# Designing a minibinder for a Vibrio cytolysin secretion protein

An exposed protein strand offers backbone hydrogen bonds, but a binder that pairs with it must also suit the surrounding side chains. On this cytolysin secretion protein from Vibrio, that means a mixture of charged, polar and hydrophobic groups spread over strands, loops and helices.

Target sequence: MPNKSTIMIRVLTLLPSLFAGHAFSDIQLLGSGSDISQLVAEHYQQPVRVYDGNLSERDALYINVGSASSQDIDIAKLHVVNGEIVIVDLRLLTNDEDKIEQSQKITGLGSDAPVVITGIYQGDNIINSIVADVRNENGDSIMNSSAELESLNQSLVHALERLNFGGE

Starting binder, 71 residues: MPAYTKEIEVPADILERLADGRPRRLVVEGETADGQPVEKTVPVIPERNPKRIVIKMKSDEPINRVRVILE

Computed backbone of the complex, before any changes:
Amino acid sequence: MPNKSTIMIRVLTLLPSLFAGHAFSDIQLLGSGSDISQLVAEHYQQPVRVYDGNLSERDALYINVGSASSQDIDIAKLHVVNGEIVIVDLRLLTNDEDKIEQSQKITGLGSDAPVVITGIYQGDNIINSIVADVRNENGDSIMNSSAELESLNQSLVHALERLNFGGE
Amino acid sequence: MPAYTKEIEVPADILERLADGRPRRLVVEGETADGQPVEKTVPVIPERNPKRIVIKMKSDEPINRVRVILE
């Protein structure tokens, strides 16, 4: 009685490599997240995750300075020096002197801006202060709470586009 | 730690381009004494026909060679 039972079993390993092989542009957090980190992640349709020590050149580091440890500050500074994209959120600091001190520590330039972003633009590391005193036709400040978050988000997205976040 | 304040008046040709009242961004470009490029991105929501806009920059270093760009 003939019996053919020789079976060459091929292990098919097609799916995890396909999906795991794609690099994504992530936003990694030092300290707590915020409305800004969430809105930016939603704009780029990217997950927000906790910093894991492995920031790629396609990623952005977000540090919420008011909730960050001194070690997190030192980590952010290292990534700034490496020319990686770093978003420095100063909004939990309640006075200008603290904002200037902490932003100087991370970026090398003290600023009283609510948000600072750094990265390589046209071959140079830039330091971009997001949102400043804005005046209307009469010289009055036009910053208001209902528009401020949207303006920060749009300005931060604009700055990220200049730094090629999410691009090839 | 010393703090420096610089007031930058927005040039008239840029003010004219803001006259449509649409939300815009001004980019103030400059550099530190050591040549570190710095920028400030400023949202502008002009009501209409802006007459004078002054941008204030506060930093722990002087910022030089300042230019205003409408984006």

All structures and statements about binding here come from computation, not experiment. Each trial makes substitutions in the incumbent, the best binder so far, and is compared with it.

## 1. What does K to S at position 58 do?

The variant is far inferior by the score and is dropped. Lysine, on the binder's fourth strand, forms a salt bridge with target D96 and rests against I100 and D112. Serine lacks that charge and reach, a plausible cause, although the variant cannot be placed reliably.

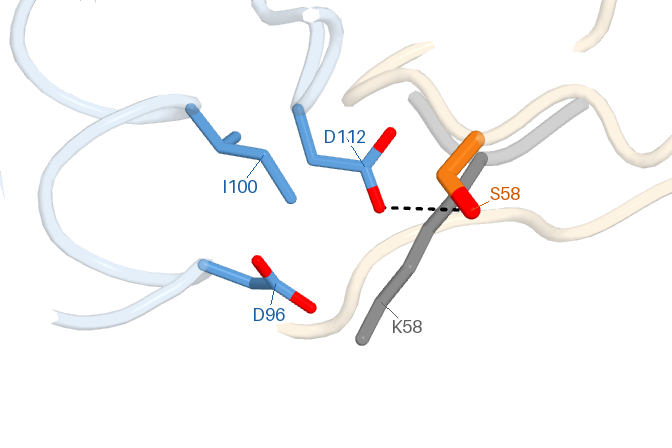
K to S at position 58, with the old side chain gray, the new one orange and target D96, I100 and D112 blue. Each close-up shows one of several predicted models, with close polar atoms joined by dashes; only those that persist from model to model count as bonds in the text.

## 2. How does K to R at position 40 fare?

It is predicted to be harmful, so lysine stays. This third-strand residue lies against target S129. Arginine keeps the charge but may be too bulky, a guess given that its complex has no dependable model.

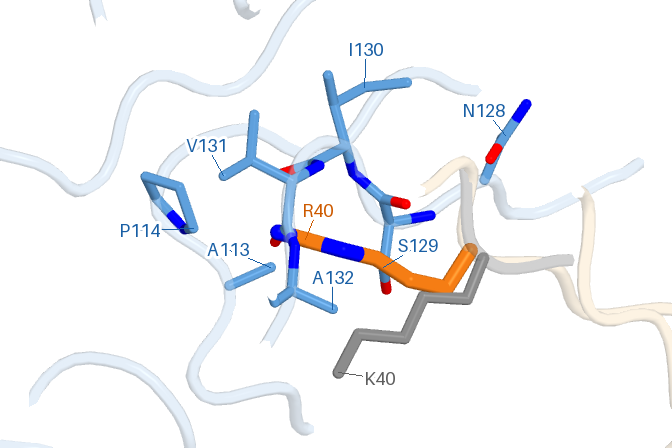
K to R at position 40, overlaid on the incumbent's pose, with target A113, P114 and N128 through A132.

## 3. What follows from P to A at position 50?

The variant is less likely to bind, by the model, and is set aside. The loop proline only grazes target E137, and the variant's placement is uncertain. Contacts do not explain the loss; proline may help shape the loop.

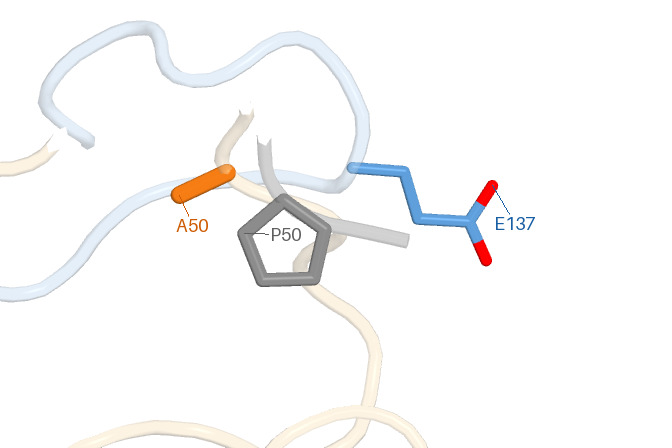
P to A at position 50, beside target E137.

## 4. What about R to I at position 25 with D to S at position 60?

The pair is superior by the score and becomes the incumbent. Isoleucine, like arginine, leans on target H158. Serine keeps the hydrogen bonds to target G110 but loses contact with I100, while binder M1 reaches target Q104. Shedding either charge could help, but neither substitution can be credited alone.

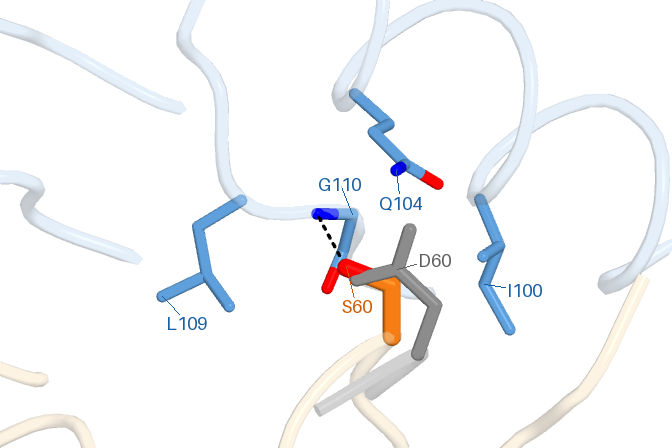
D to S at position 60, with target I100, Q104, L109 and G110.

## 5. How does P to T at position 37 compare?

It is predicted to destabilize the complex and is not kept. Proline sits against target D124, whereas threonine meets I126 and makes a backbone hydrogen bond with I127. These reasonable-looking contacts leave the decline unexplained.

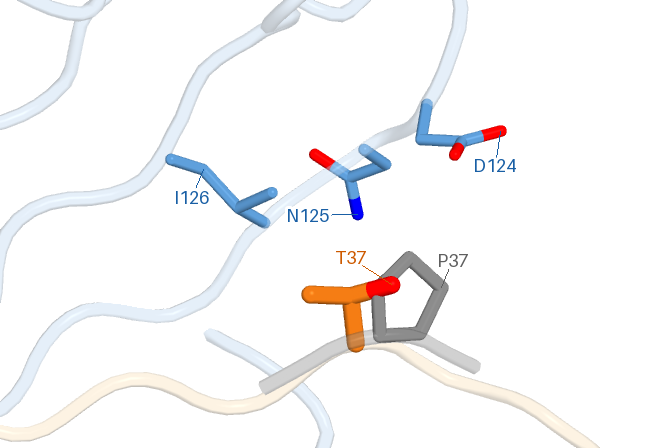
P to T at position 37, near target D124, N125 and I126.

## 6. What happens with E to W at position 61?

The result is about level by the score, and glutamate stays. Both loop residues touch target L109, so the large ring finds no new partner. A contact gained between binder P43 and target M143 brings no evident advantage.

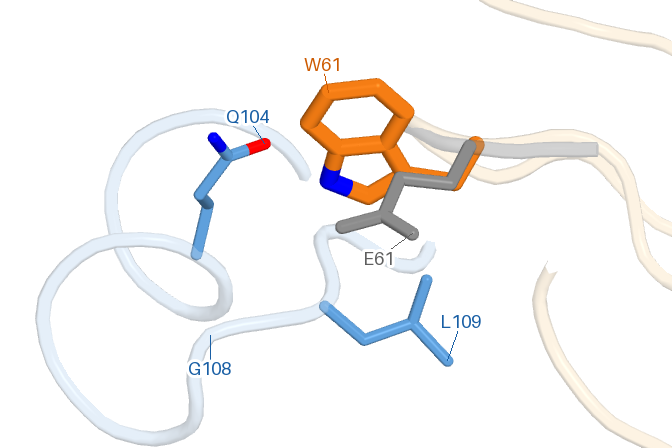
E to W at position 61, with target Q104, G108 and L109.

## 7. What does S to K at position 60 do?

It is predicted to be harmful, and serine remains. Lysine reaches target I100 and Q104 and preserves backbone pairing with G110, but loses serine's additional bond to that backbone. Binder M1 also separates from target I100 and Q104, and binder E61 from target L109, suggesting that the long side chain displaces its neighbors.

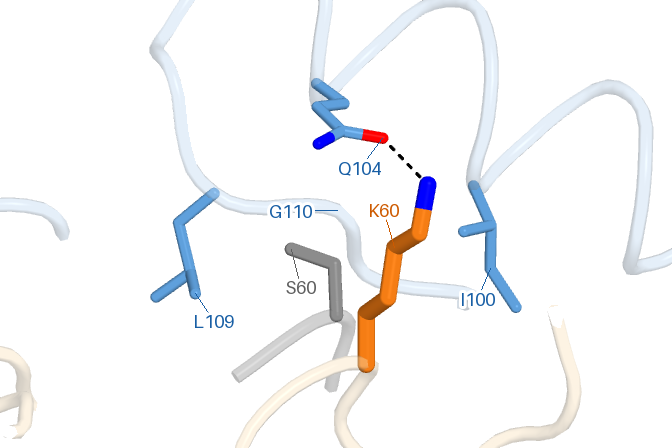
S to K at position 60, among target I100, Q104, L109 and G110.

## 8. How does K to Y at position 58 fare?

Tyrosine is inferior by the score and is discarded. It only brushes target G110 and D112, giving up the salt bridge to D96 and the packing against I100. Together with the serine result, this suggests that positive charge matters beside these aspartates.

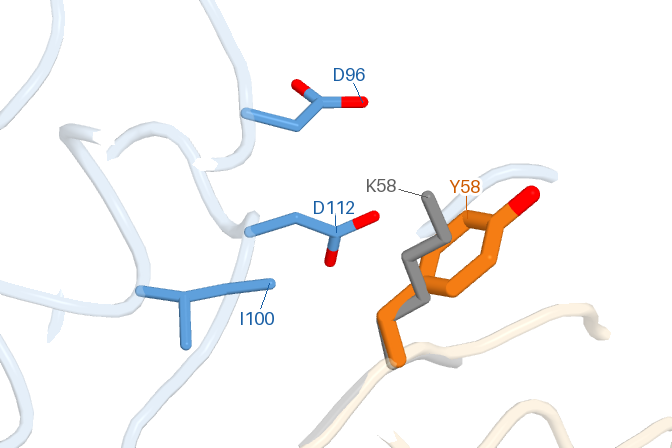
K to Y at position 58, with target D96, I100 and D112.

## 9. What comes of A to L at position 3 with I to Y at position 25?

The pair is less likely to bind, by the model, and the incumbent stands. Leucine meets target I100 more fully than alanine does. Tyrosine retains target H158, adds Q154 and S155, and hydrogen-bonds to the Q154 backbone. However, binder K51 and K56 lose target E137 and D133, respectively, so local gains may cost fit elsewhere.

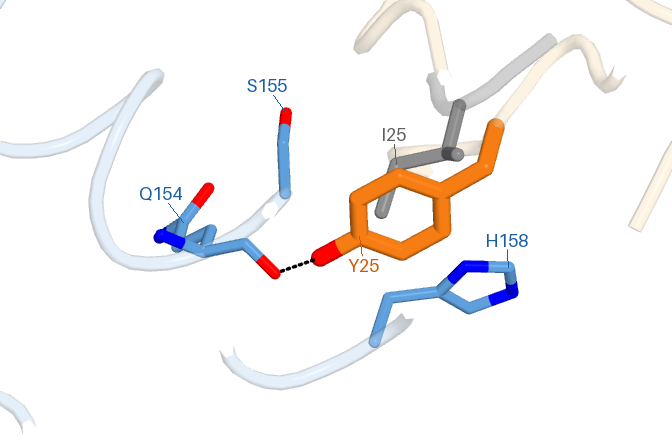
I to Y at position 25, beside target Q154, S155 and H158.

## 10. What about P to G at position 43?

It is predicted to be harmless but no improvement, so proline stays. Proline, on the third strand, nestles against target I130, S151 and S155. Glycine instead makes backbone hydrogen bonds to both serines, which may offset the lost packing.

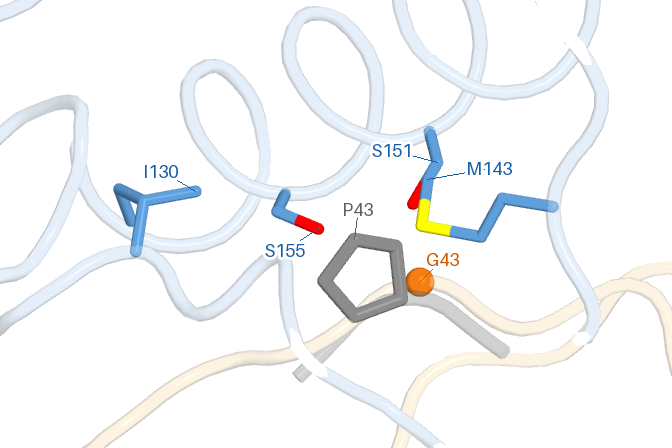
P to G at position 43, with target I130, M143, S151 and S155.

## 11. How does P to M at position 43 compare?

It is predicted to stabilize the complex and is carried forward. Methionine gives up target I130 but lies along S151 and Q154, while its backbone bonds to S155. It probably benefits from combining packing with hydrogen bonding, where proline and glycine each supply only one.

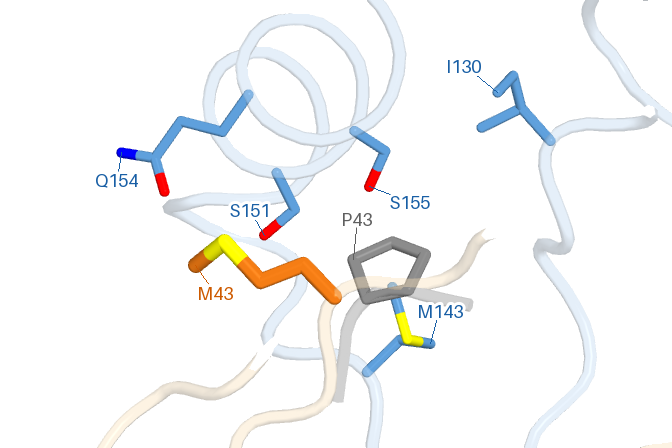
P to M at position 43, with target I130, M143, S151, Q154 and S155.

## 12. What follows from A to V at position 3 with M to P at position 43?

The combination is inferior by the score, and neither substitution is kept. Valine firms up the contact with target I100, but proline holds only S151, losing Q154 and the bond to S155. The previous trial points toward the loss of methionine, although valine's effect is not isolated.

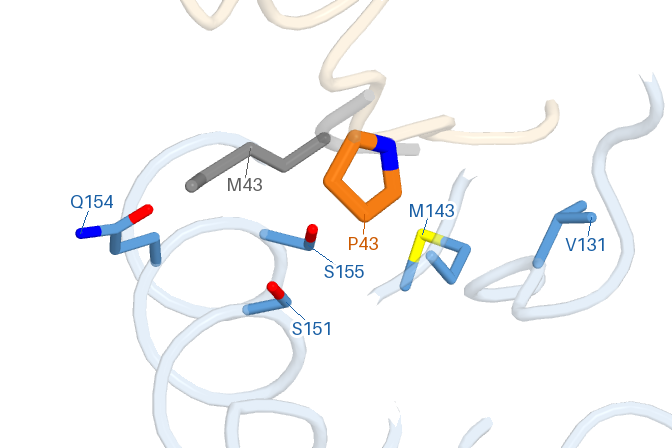
M to P at position 43, with target V131, M143, S151, Q154 and S155.

## 13. What does S to N at position 60 do?

It is predicted to be neutral, and serine is retained. Asparagine preserves the hydrogen bonds to target G110 and adds one to Q104. The extra bond may merely replace bonding to water.

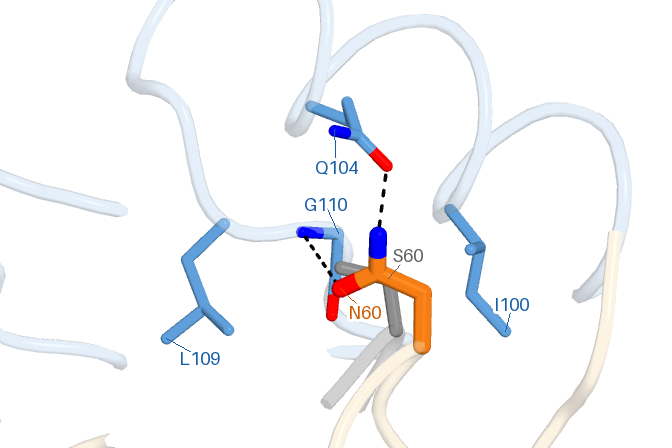
S to N at position 60, near target I100, Q104, L109 and G110.

## 14. What happens with K to L at position 40?

The variant is more likely to bind, by the model, and becomes the incumbent. Leucine gives up lysine's hydrogen bond and packing with target S129 but stays against V131. Binder M57 now meets both of those residues, while binder I55 and I63 lose target V134 and L109, respectively. A compact hydrophobic side chain plausibly suits this spot better than a long, charged lysine or arginine.

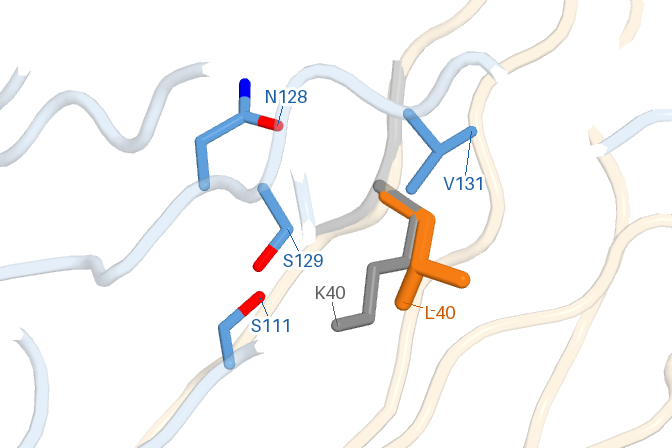
K to L at position 40, with target S111, N128, S129 and V131.

## 15. What comes of P to Y at position 37 with K to R at position 58?

The pair is roughly equal by the score and is not adopted. Tyrosine trades target D124 for I126, keeping backbone pairing with I127, and binder Q36 gains a hydrogen bond to target N125. Arginine retains target D96 and D112, adding a salt bridge to E97 and contact with I100. This fits a preference for positive charge, though the substitutions could mask each other.

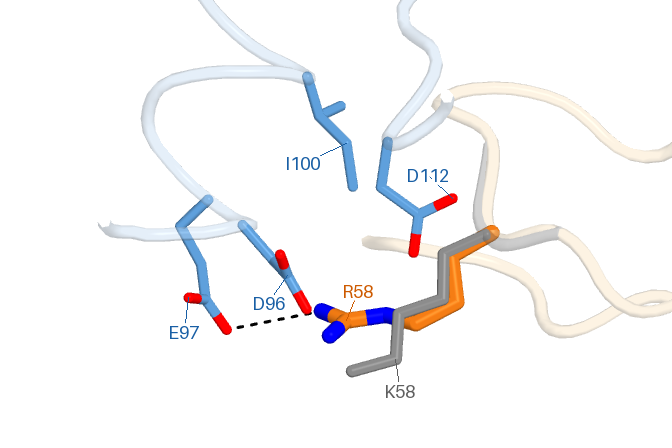
K to R at position 58, with target D96, E97, I100 and D112.

## 16. What about M to H at position 1 with I to H at position 55?

Together they are predicted to be harmless, without displacing the incumbent. Position 1 lets go of target I100 and E101, while position 55 remains marginal. Binder V42 and V44 lose target V134, and binder K56 loses its backbone bond to target D133. The contacts do not explain why these losses cost so little.

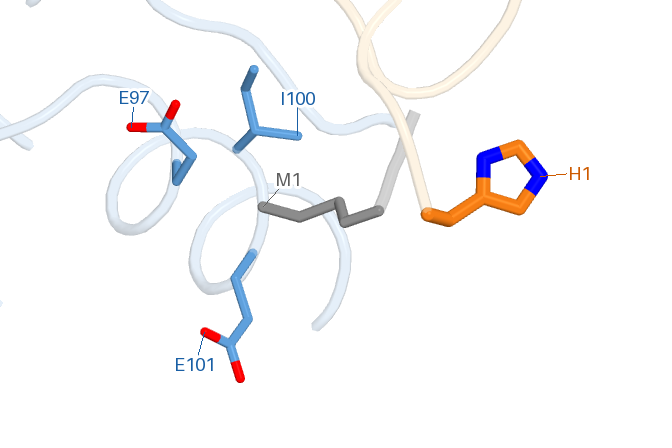
M to H at position 1, near target E97, I100 and E101.

## 17. How does R to Q at position 52 fare?

Binding is about as likely, by the model, and arginine stays. Either loop residue rests against target E137. Arginine makes no salt bridge there, which may be why its charge is dispensable.

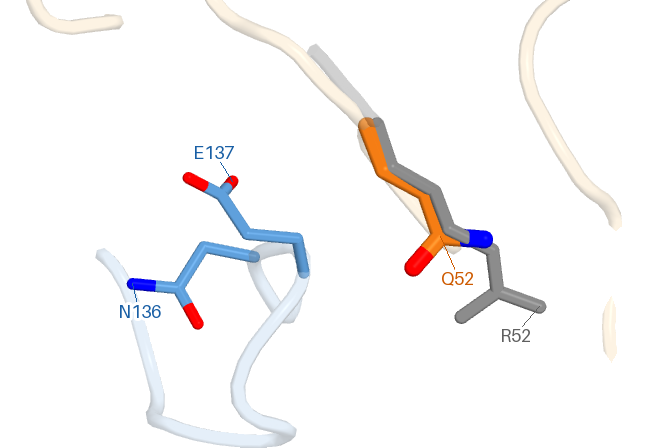
R to Q at position 52, beside target N136 and E137.

## 18. What does I to L at position 53 do?

Predicted stability is essentially unchanged, so isoleucine remains. It only skims target V134 and R135, whereas leucine settles against V134 and I142. Binder V42 gains target M143 as binder M43 loses target E150, so the shifts may balance.

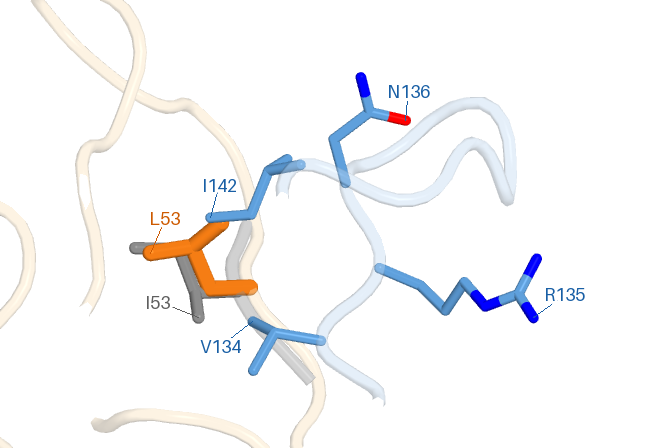
I to L at position 53, with target V134, R135, N136 and I142.

## What does this target want from a binder?

The best design comes from trial 14 and is far superior to the start by the score. It carries R to I at position 25, K to L at position 40, P to M at position 43 and D to S at position 60, and its interface is confidently modelled.

Final sequence: MPAYTKEIEVPADILERLADGRPRILVVEGETADGQPVELTVMVIPERNPKRIVIKMKSSEPINRVRVILE

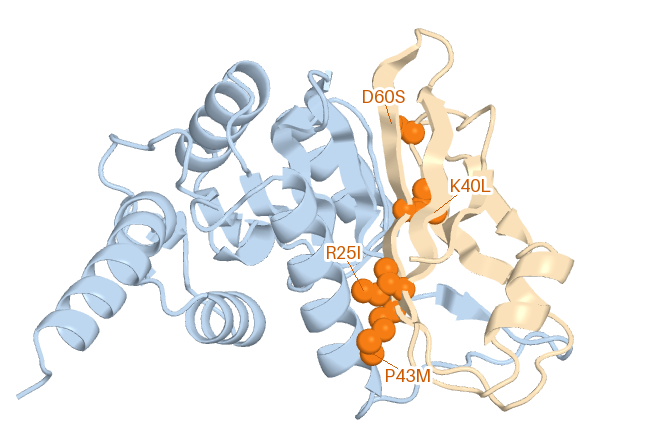
The final complex, with the target pale blue, the binder pale orange and the substituted side chains as orange spheres.

The predictions favor extensive backbone pairing: binder positions 37, 39 and 41 with target I127, S129 and V131, and positions 54, 56, 58 and 60 with target R135, D133, D112 and G110.

Around that framework, they favor a positive side chain at 58 facing target D96, leucine at 40 against target V131, and methionine at 43 along target S151 and Q154. Position 60 suits a small polar residue that bonds to the target's G110 backbone. Isoleucine at 25, against target H158, is supported only jointly with serine at 60.

They disfavor serine or tyrosine at 58, arginine at 40, lysine at 60, threonine at 37 and alanine at 50. Added bulk at 61 or extra contacts at 53 bring no clear predicted gain.